Student: Which surface does this minibinder cover? The target is a GIY-YIG domain-containing protein from Halobacteria.

Target: MGGTYVLVLEVDRETTIEVGALGELSFAAGAYAYVGSAFGPGGFSRVERHGELARGERDARHWHVDYLLGNPATTIETVARFPEQDRECELAARLPGEPVEAFGASDCDCPAHLLSAPDGETEPVLETLRAAGGSFDAG

Starting binder: GLSLAQQLRIQEKKRAQAEKIYNELLKAIEEAEKNGDPAVKEIAEKADDLLGDIDEINYAIKRIRALQ

Modelled complex:
Amino acid sequence: MGGTYVLVLEVDRETTIEVGALGELSFAAGAYAYVGSAFGPGGFSRVERHGELARGERDARHWHVDYLLGNPATTIETVARFPEQDRECELAARLPGEPVEAFGASDCDCPAHLLSAPDGETEPVLETLRAAGGSFDAG
Amino acid sequence: GLSLAQQLRIQEKKRAQAEKIYNELLKAIEEAEKNGDPAVKEIAEKADDLLGDIDEINYAIKRIRALQ
């Protein structure tokens, strides 16, 4: 099964990360939201690999977000899923906070797929995802 | 070093090669699904990883073109 998903991330301290071809990017401590599309092969199975990266159980980096996930200061707080719904650009535009311009899709019209939450706070992100009808992990 | 035009040609060649392999993996997924082959999960994971690599290449191309 596939669809759109949002990773709700916490970065527990300011950090600088080499993100593939993007080069070095600095991340303030706080919450972030990453919007991903999982309509390709394997569907939502990519979310399992995101979890492996965040737990340090996987070293390979293919997607830009993989570099952020593999950073020791980054944890996944929760995942919101939108099964069979193609809402990537809608959610990226709807989520609160500031876009991280470097995390734009190469062939997408939306401005960014990673947003830094307002004041680094998780709750505004969660409120938006709940209002959008996201299906959350039990925790 | 390499000129921007040379760098661009290298990335475009890498993209074409990766896209060819990706399409082959998609066909292999379809075949594995038809046959109930348990390898389908592993093949789909490889295809997803390669799709991420293609996205990285596309970004690199975009960056090179912006510098030209």
């Amino acid at each position: 099964m596939g669809g759109t998903y949002v990773l709700v991330l916490e970065v527990d301290r300011e950090t600088t990360i080499e993100v593939g071809a993007l080069g070095e990017l600095s991340f303030a401590a706080g919450a972030y939201a990453y919007v991903g599309s999982a309509f390709g092969p394997g569907g939502f199975s990519r979310v399992e690999r995101h979890g492996e990266l965040a737990r340090g159980e996987r070293d390979a980096r293919h997607w830009h977000v993989d570099y952020l996930l593999g950073n020791p200061a980054t944890t996944i707080e929760t995942v919101a899923r939108f099964p069979e719904q193609d809402r990537e650009c809608e959610l990226a535009a709807r989520l609160p906070g500031e876009p991280v311009e470097a995390f734009g899709a190469s062939d997408c019209d939306c401005p960014a797929h990673l947003l830094s939450a307002p004041d680094g706070e998780t709750e505004p992100v969660l409120e938006t995802l709940r209002a959008a009808g996201g299906s959350f992990d039990a925790g | 070093g390499l000129s921007l035009a040379q760098q661009l040609r290298i990335q475009e060649k890498k993209r074409a090669q990766a896209e060819k392999i990706y399409n082959e993996l998609l066909k292999a997924i379809e075949e594995a699904e038809k046959n109930g082959d348990p390898a389908v999960k592993e093949i789909a994971e490889k295809a997803d990883d390669l799709l991420g690599d293609i996205d990285e290449i596309n970004y690199a191309i975009k960056r090179i073109r912006a510098l030209q």

Tutor: It covers an arginine-bearing helix and nearby loops presenting proline, histidine and tryptophan, mostly using its own second helix, where the swaps fall. Every structure and every effect on binding described here is computed, not measured.

Student: Calling the best design so far the parent, how does the candidate with p.Gly52Tyr compare?

Tutor: It scores far below the parent. Glycine only grazes target His62 and Trp63, while tyrosine rests against target Trp63 and Val65 and hydrogen-bonds to Tyr34. However, binder Glu45 loses its salt bridge to target Arg49, suggesting that the added bulk shifts the helix.

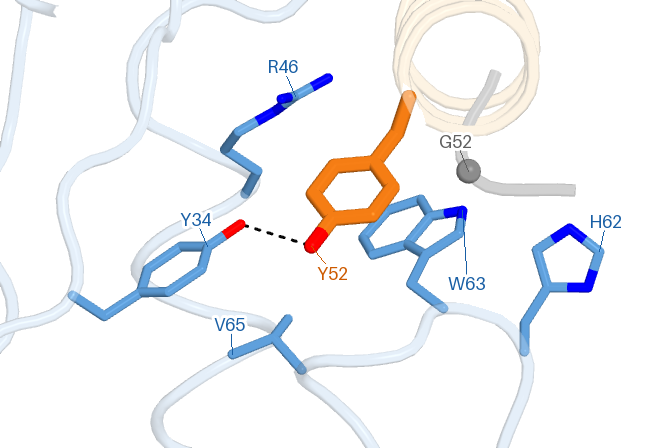
The swap p.Gly52Tyr, with the old residue gray, the new orange, and target Tyr34, His62, Trp63 and Val65 blue. The close-ups each come from a single predicted structure, whose polar contacts are dashed; the text counts only contacts that most of the models share.

Student: What about p.Lys62Arg?

Tutor: This candidate scores level with the parent. Lysine brushes target Ala105 and Ser106, and arginine, also positive, finds no lasting partner.

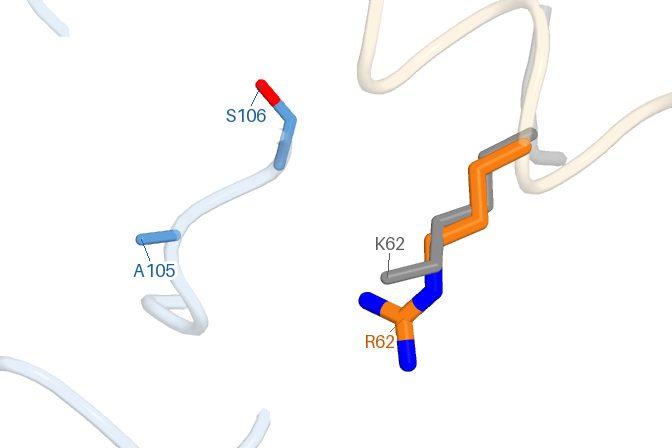
The swap p.Lys62Arg beside target Ala105 and Ser106.

Student: And p.Asn58Asp?

Tutor: Again it is roughly a tie. Amide and acid alike only skim target Ser106, so the parent stays.

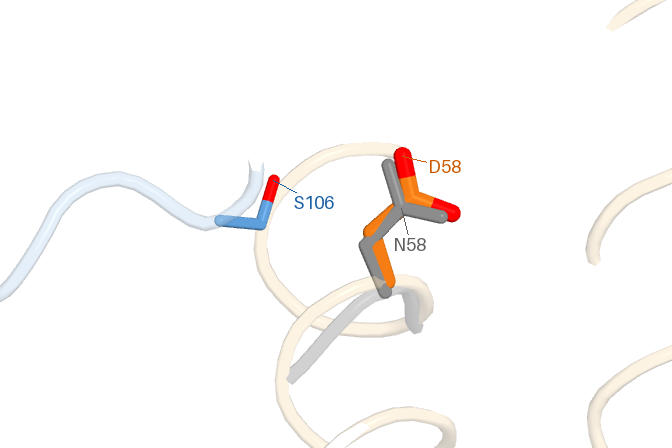
The swap p.Asn58Asp beside target Ser106.

Student: How does p.Glu56Leu fare?

Tutor: It scores above the parent and replaces it. Glutamate lies against target Gly20 and Ala21, hydrogen-bonding to the Ala21 backbone and His64. Leucine instead nestles against target His62, Trp63 and His64, while binder Asp49 and Asp53 gain backbone hydrogen bonds with His62. Nonpolar contact with those rings may help repay the lost polar bonds.

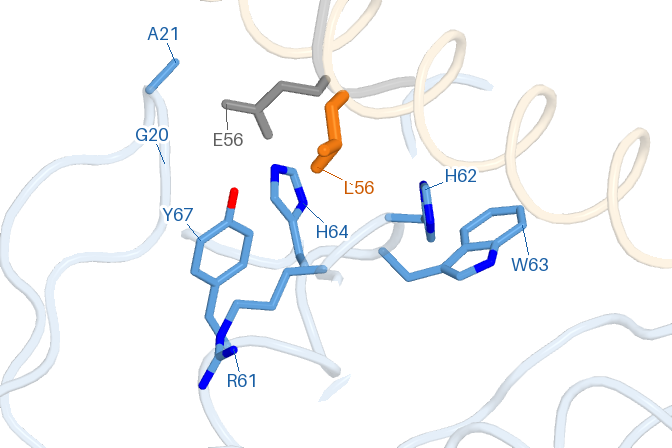
The swap p.Glu56Leu among target Gly20, Ala21, His62, Trp63 and His64.

Student: What happens with p.Asp48Glu and p.Asp55Arg together?

Tutor: The pair scores far below the parent. Binder Glu48 keeps aspartate's salt bridges to target Arg46 and Arg49. Binder Arg55 stays against target Trp63 but trades a hydrogen bond to Ser106 for one to the Gly104 backbone. Binder Tyr22 also leaves target Pro41. This candidate alone cannot apportion the blame.

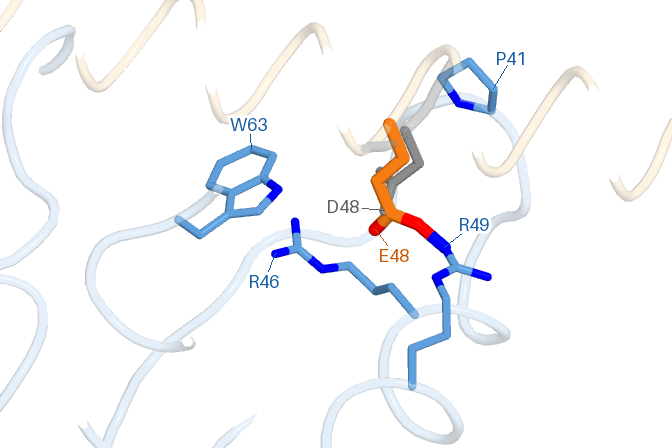
The swap p.Asp48Glu with target Pro41, Arg46, Arg49 and Trp63.

Student: And p.Asp55Gln?

Tutor: It scores about the same and is not kept. Glutamine preserves the contacts with target Trp63 and Ser106 and removes a negative charge near target Asp107. Any relief may be offset as binder Ile29 loses target Pro41 and binder Tyr59 loses target Ala102.

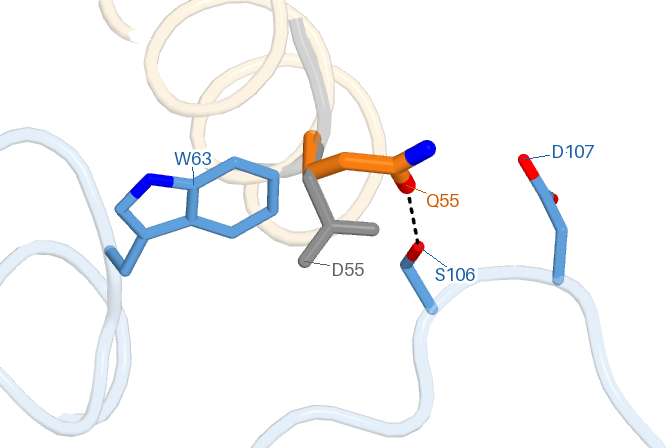
The swap p.Asp55Gln near target Trp63, Ser106 and Asp107.

Student: What does p.Asp49Met do?

Tutor: It comes out even, leaving the parent in place. Aspartate's salt bridges to target Arg49 and Arg58 disappear, but methionine lies along target Arg49 and still touches His62. Packing seems able to stand in for charge here.

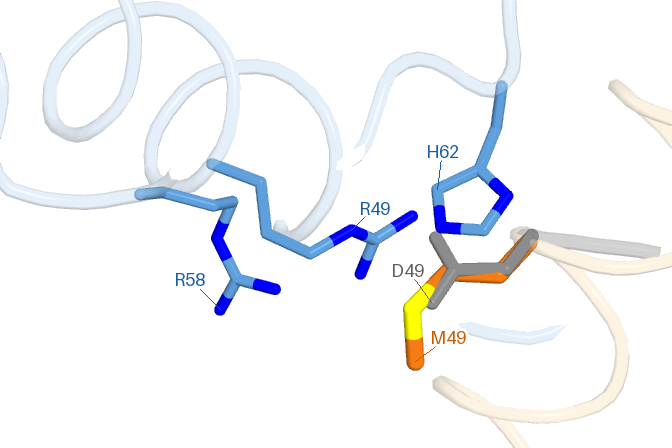
The swap p.Asp49Met near target Arg49, Arg58 and His62.

Student: What about p.Asp48Glu by itself?

Tutor: Alone, it scores far below the parent. Aspartate pairs with both target Arg46 and Arg49; glutamate here holds only Arg46, and binder Glu45 loses Arg49 too. Since the earlier double swap keeps both bridges at position 48 and still suffers, the likelier problem is the extra methylene disturbing the surrounding fit.

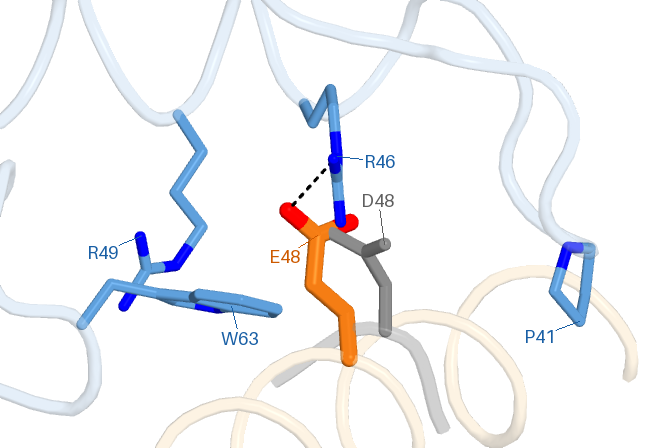
The swap p.Asp48Glu beside target Pro41, Arg46, Arg49 and Trp63.

Student: How about p.Gly52Gln?

Tutor: That candidate scores far below the parent. Glutamine reaches target Arg46, but binder Asp48 stops nestling against that arginine, and binder Leu51 comes off target Trp63. As with tyrosine, there appears to be too little room where glycine faces target His62 and Trp63.

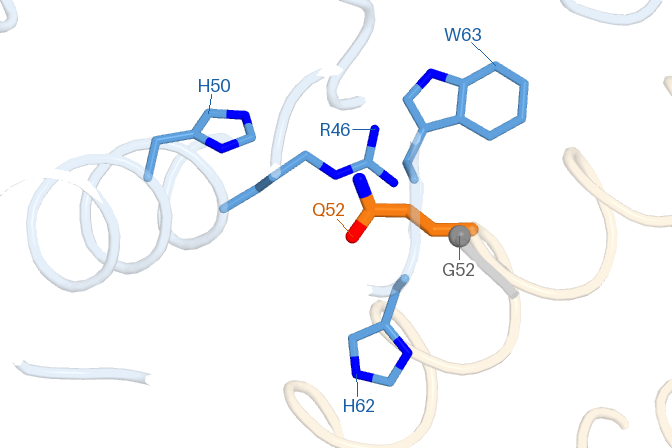
The swap p.Gly52Gln among target Arg46, His50, His62 and Trp63.

Student: And p.Leu51Tyr with p.Leu56Asn?

Tutor: Together they score on a par with the parent, and neither is carried forward. Binder Tyr51 keeps leucine's contact with target Trp63 and adds a hydrogen bond to Asp107. Binder Asn56 leaves target His62 and Trp63 to hydrogen-bond with the Ala21 backbone and His64. Either swap could be masking the other's effect.

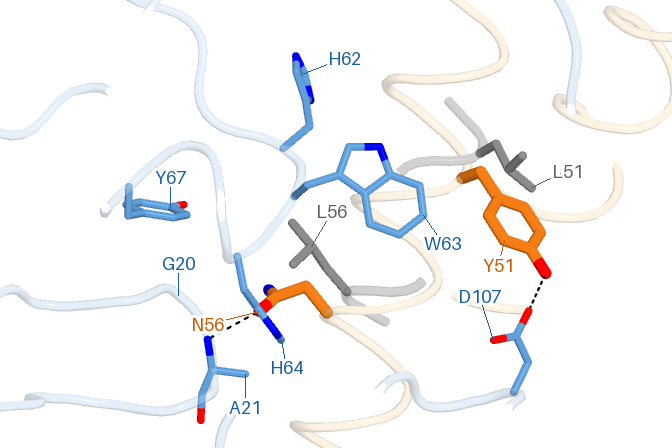
The swaps p.Leu51Tyr and p.Leu56Asn with target Ala21, Trp63, His64 and Asp107.

Student: What comes of p.Ala44Ser plus p.Asp53Glu?

Tutor: This combination scores below the parent. Serine touches target Pro41 as alanine does. Glutamate retains aspartate's hydrogen bonds to target His62 but no longer sits snugly against it, and binder Leu56 loses target Trp63. A looser fit on that loop is plausible, though neither swap is isolated.

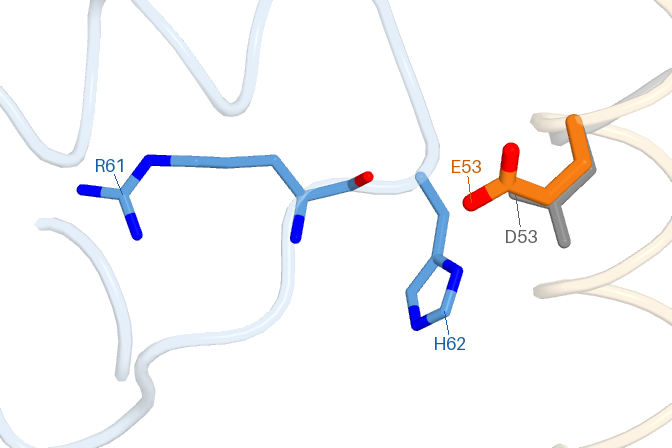
The swap p.Asp53Glu beside target Arg61 and His62.

Student: And p.Asp55Gln with p.Tyr59Ala?

Tutor: The candidate scores above the parent, so both swaps are kept. Binder Gln55 retains target Trp63 and Ser106 and now leans on Asp107. Alanine gives up tyrosine's packing with target Leu22, His64, Ala102 and Gly104, while binder Leu56 gains target Tyr67. Glutamine alone changes little, which points to alanine or the combination, but the contacts don't readily explain why shedding the ring helps.

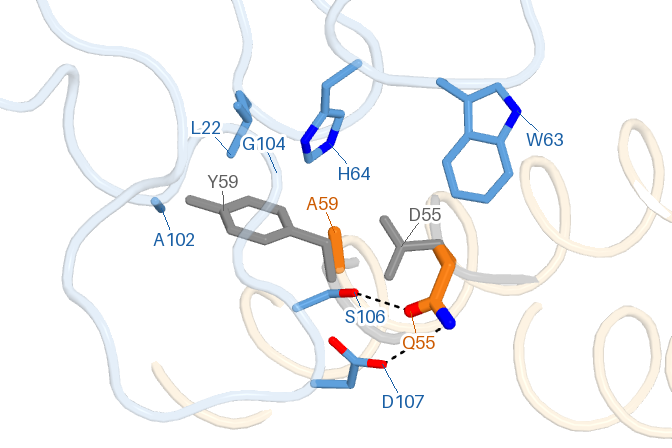
The swaps p.Asp55Gln and p.Tyr59Ala with target Leu22, Trp63, His64, Ser106 and Asp107.

Student: How does p.Asp48Leu compare?

Tutor: It scores below the new parent. Leucine touches target Arg46 and Trp63 but cannot form aspartate's salt bridges to Arg46 and Arg49. Together with the glutamate result, this suggests that both charge and length matter.

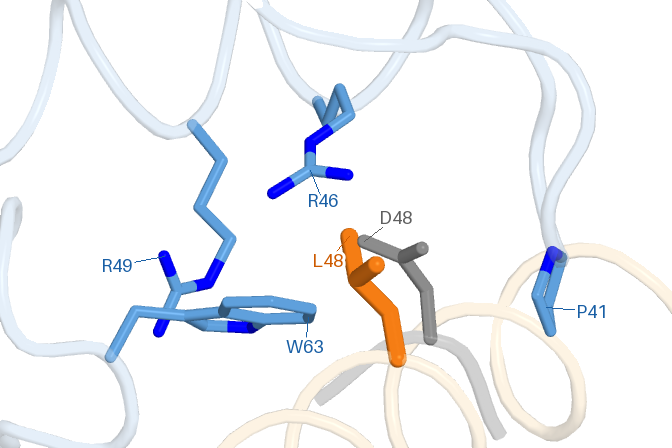
The swap p.Asp48Leu near target Pro41, Arg46, Arg49 and Trp63.

Student: What about p.Leu56Thr?

Tutor: Threonine scores far below the parent. Leucine's packing against target His62, Trp63, His64 and Tyr67 gives way to a hydrogen bond with the His62 backbone. The short, branched side chain probably cannot cover those rings.

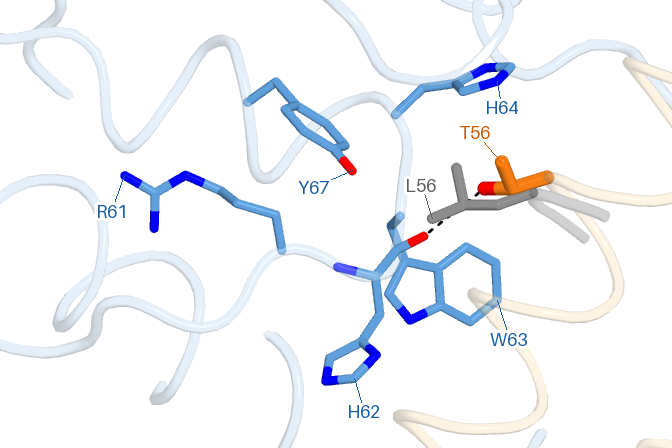
The swap p.Leu56Thr among target His62, Trp63, His64 and Tyr67.

Student: And p.Leu56Asp?

Tutor: This one scores above the parent and takes its place. Aspartate leaves target His62, Trp63 and Tyr67, settles against Gly20, Ala21 and His64, and hydrogen-bonds to the Ala21 backbone and His64. Binder Asp48 also gains packing and hydrogen bonds with target Trp63, although binder Asp49 loses its bridge to target Arg49. The original Glu56 makes similar bonds, so the shorter acid may fit better, but positions 55 and 59 have also changed.

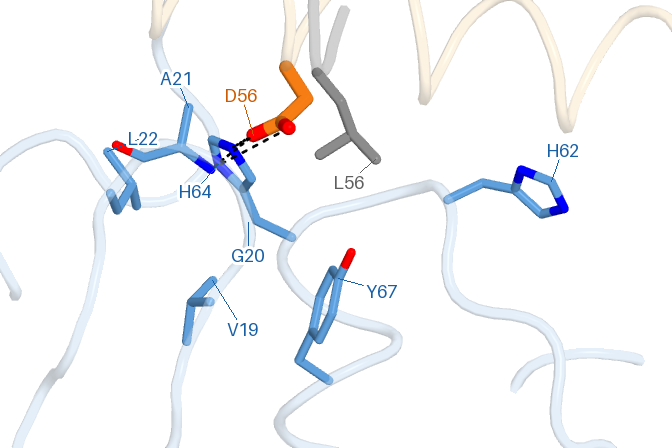
The swap p.Leu56Asp among target Gly20, Ala21, His62, His64 and Tyr67.

Student: How does p.Asp56Met fare?

Tutor: It scores far below the parent. Methionine touches the same target rings as leucine, giving up aspartate's hydrogen bonds to Ala21 and His64, and binder Asp48 loses its hold on target Trp63. In this background, the polar arrangement seems worth more than the packing.

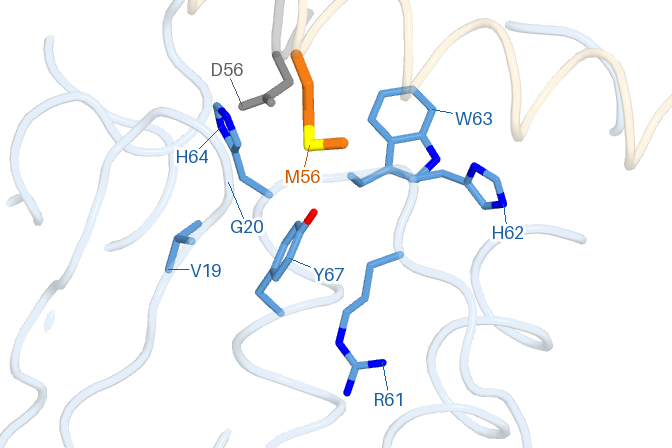
The swap p.Asp56Met among target Gly20, His62, Trp63, His64 and Tyr67.

Student: Which design is best overall?

Tutor: The one carrying p.Asp55Gln, p.Glu56Asp and p.Tyr59Ala relative to the start. It scores far above the starting binder, and its interface is predicted with confidence.

Final binder: GLSLAQQLRIQEKKRAQAEKIYNELLKAIEEAEKNGDPAVKEIAEKADDLLGDIQDINAAIKRIRALQ

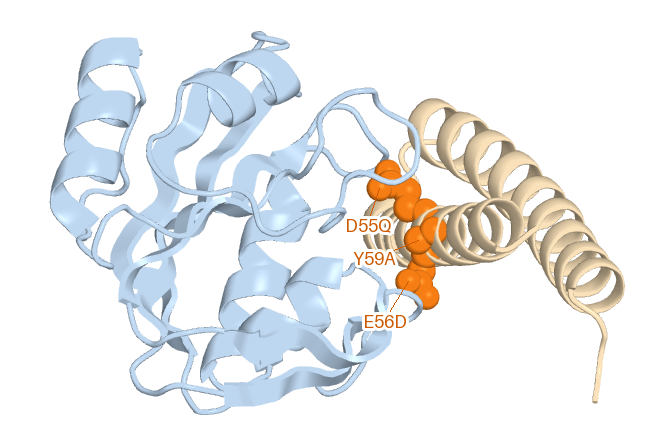
The final complex, with the target pale blue, the binder pale orange and the changed side chains as orange spheres.

Student: So what does this target want from a binder?

Tutor: The predictions favor short acids at two binder positions: Asp48, facing target Arg46, Arg49 and Trp63, and Asp56, bonding to target Ala21 and His64. Between them they favor Gly52, and alongside them Gln55 paired with a small Ala59.

In the modelled interface, binder Tyr22, Ile29, Ala44 and Ala47 give target Pro41 a largely nonpolar cradle. Binder Glu45 and Asp49 supply acids for the target's arginines, binder Asp53 holds target His62, and binder Leu51 covers target Trp63.

The predictions tolerate methionine at binder position 49 and conservative swaps at 58 and 62. They argue against bulk at 52, glutamate or leucine at 48, threonine or methionine at 56, and Ser44 combined with Glu53.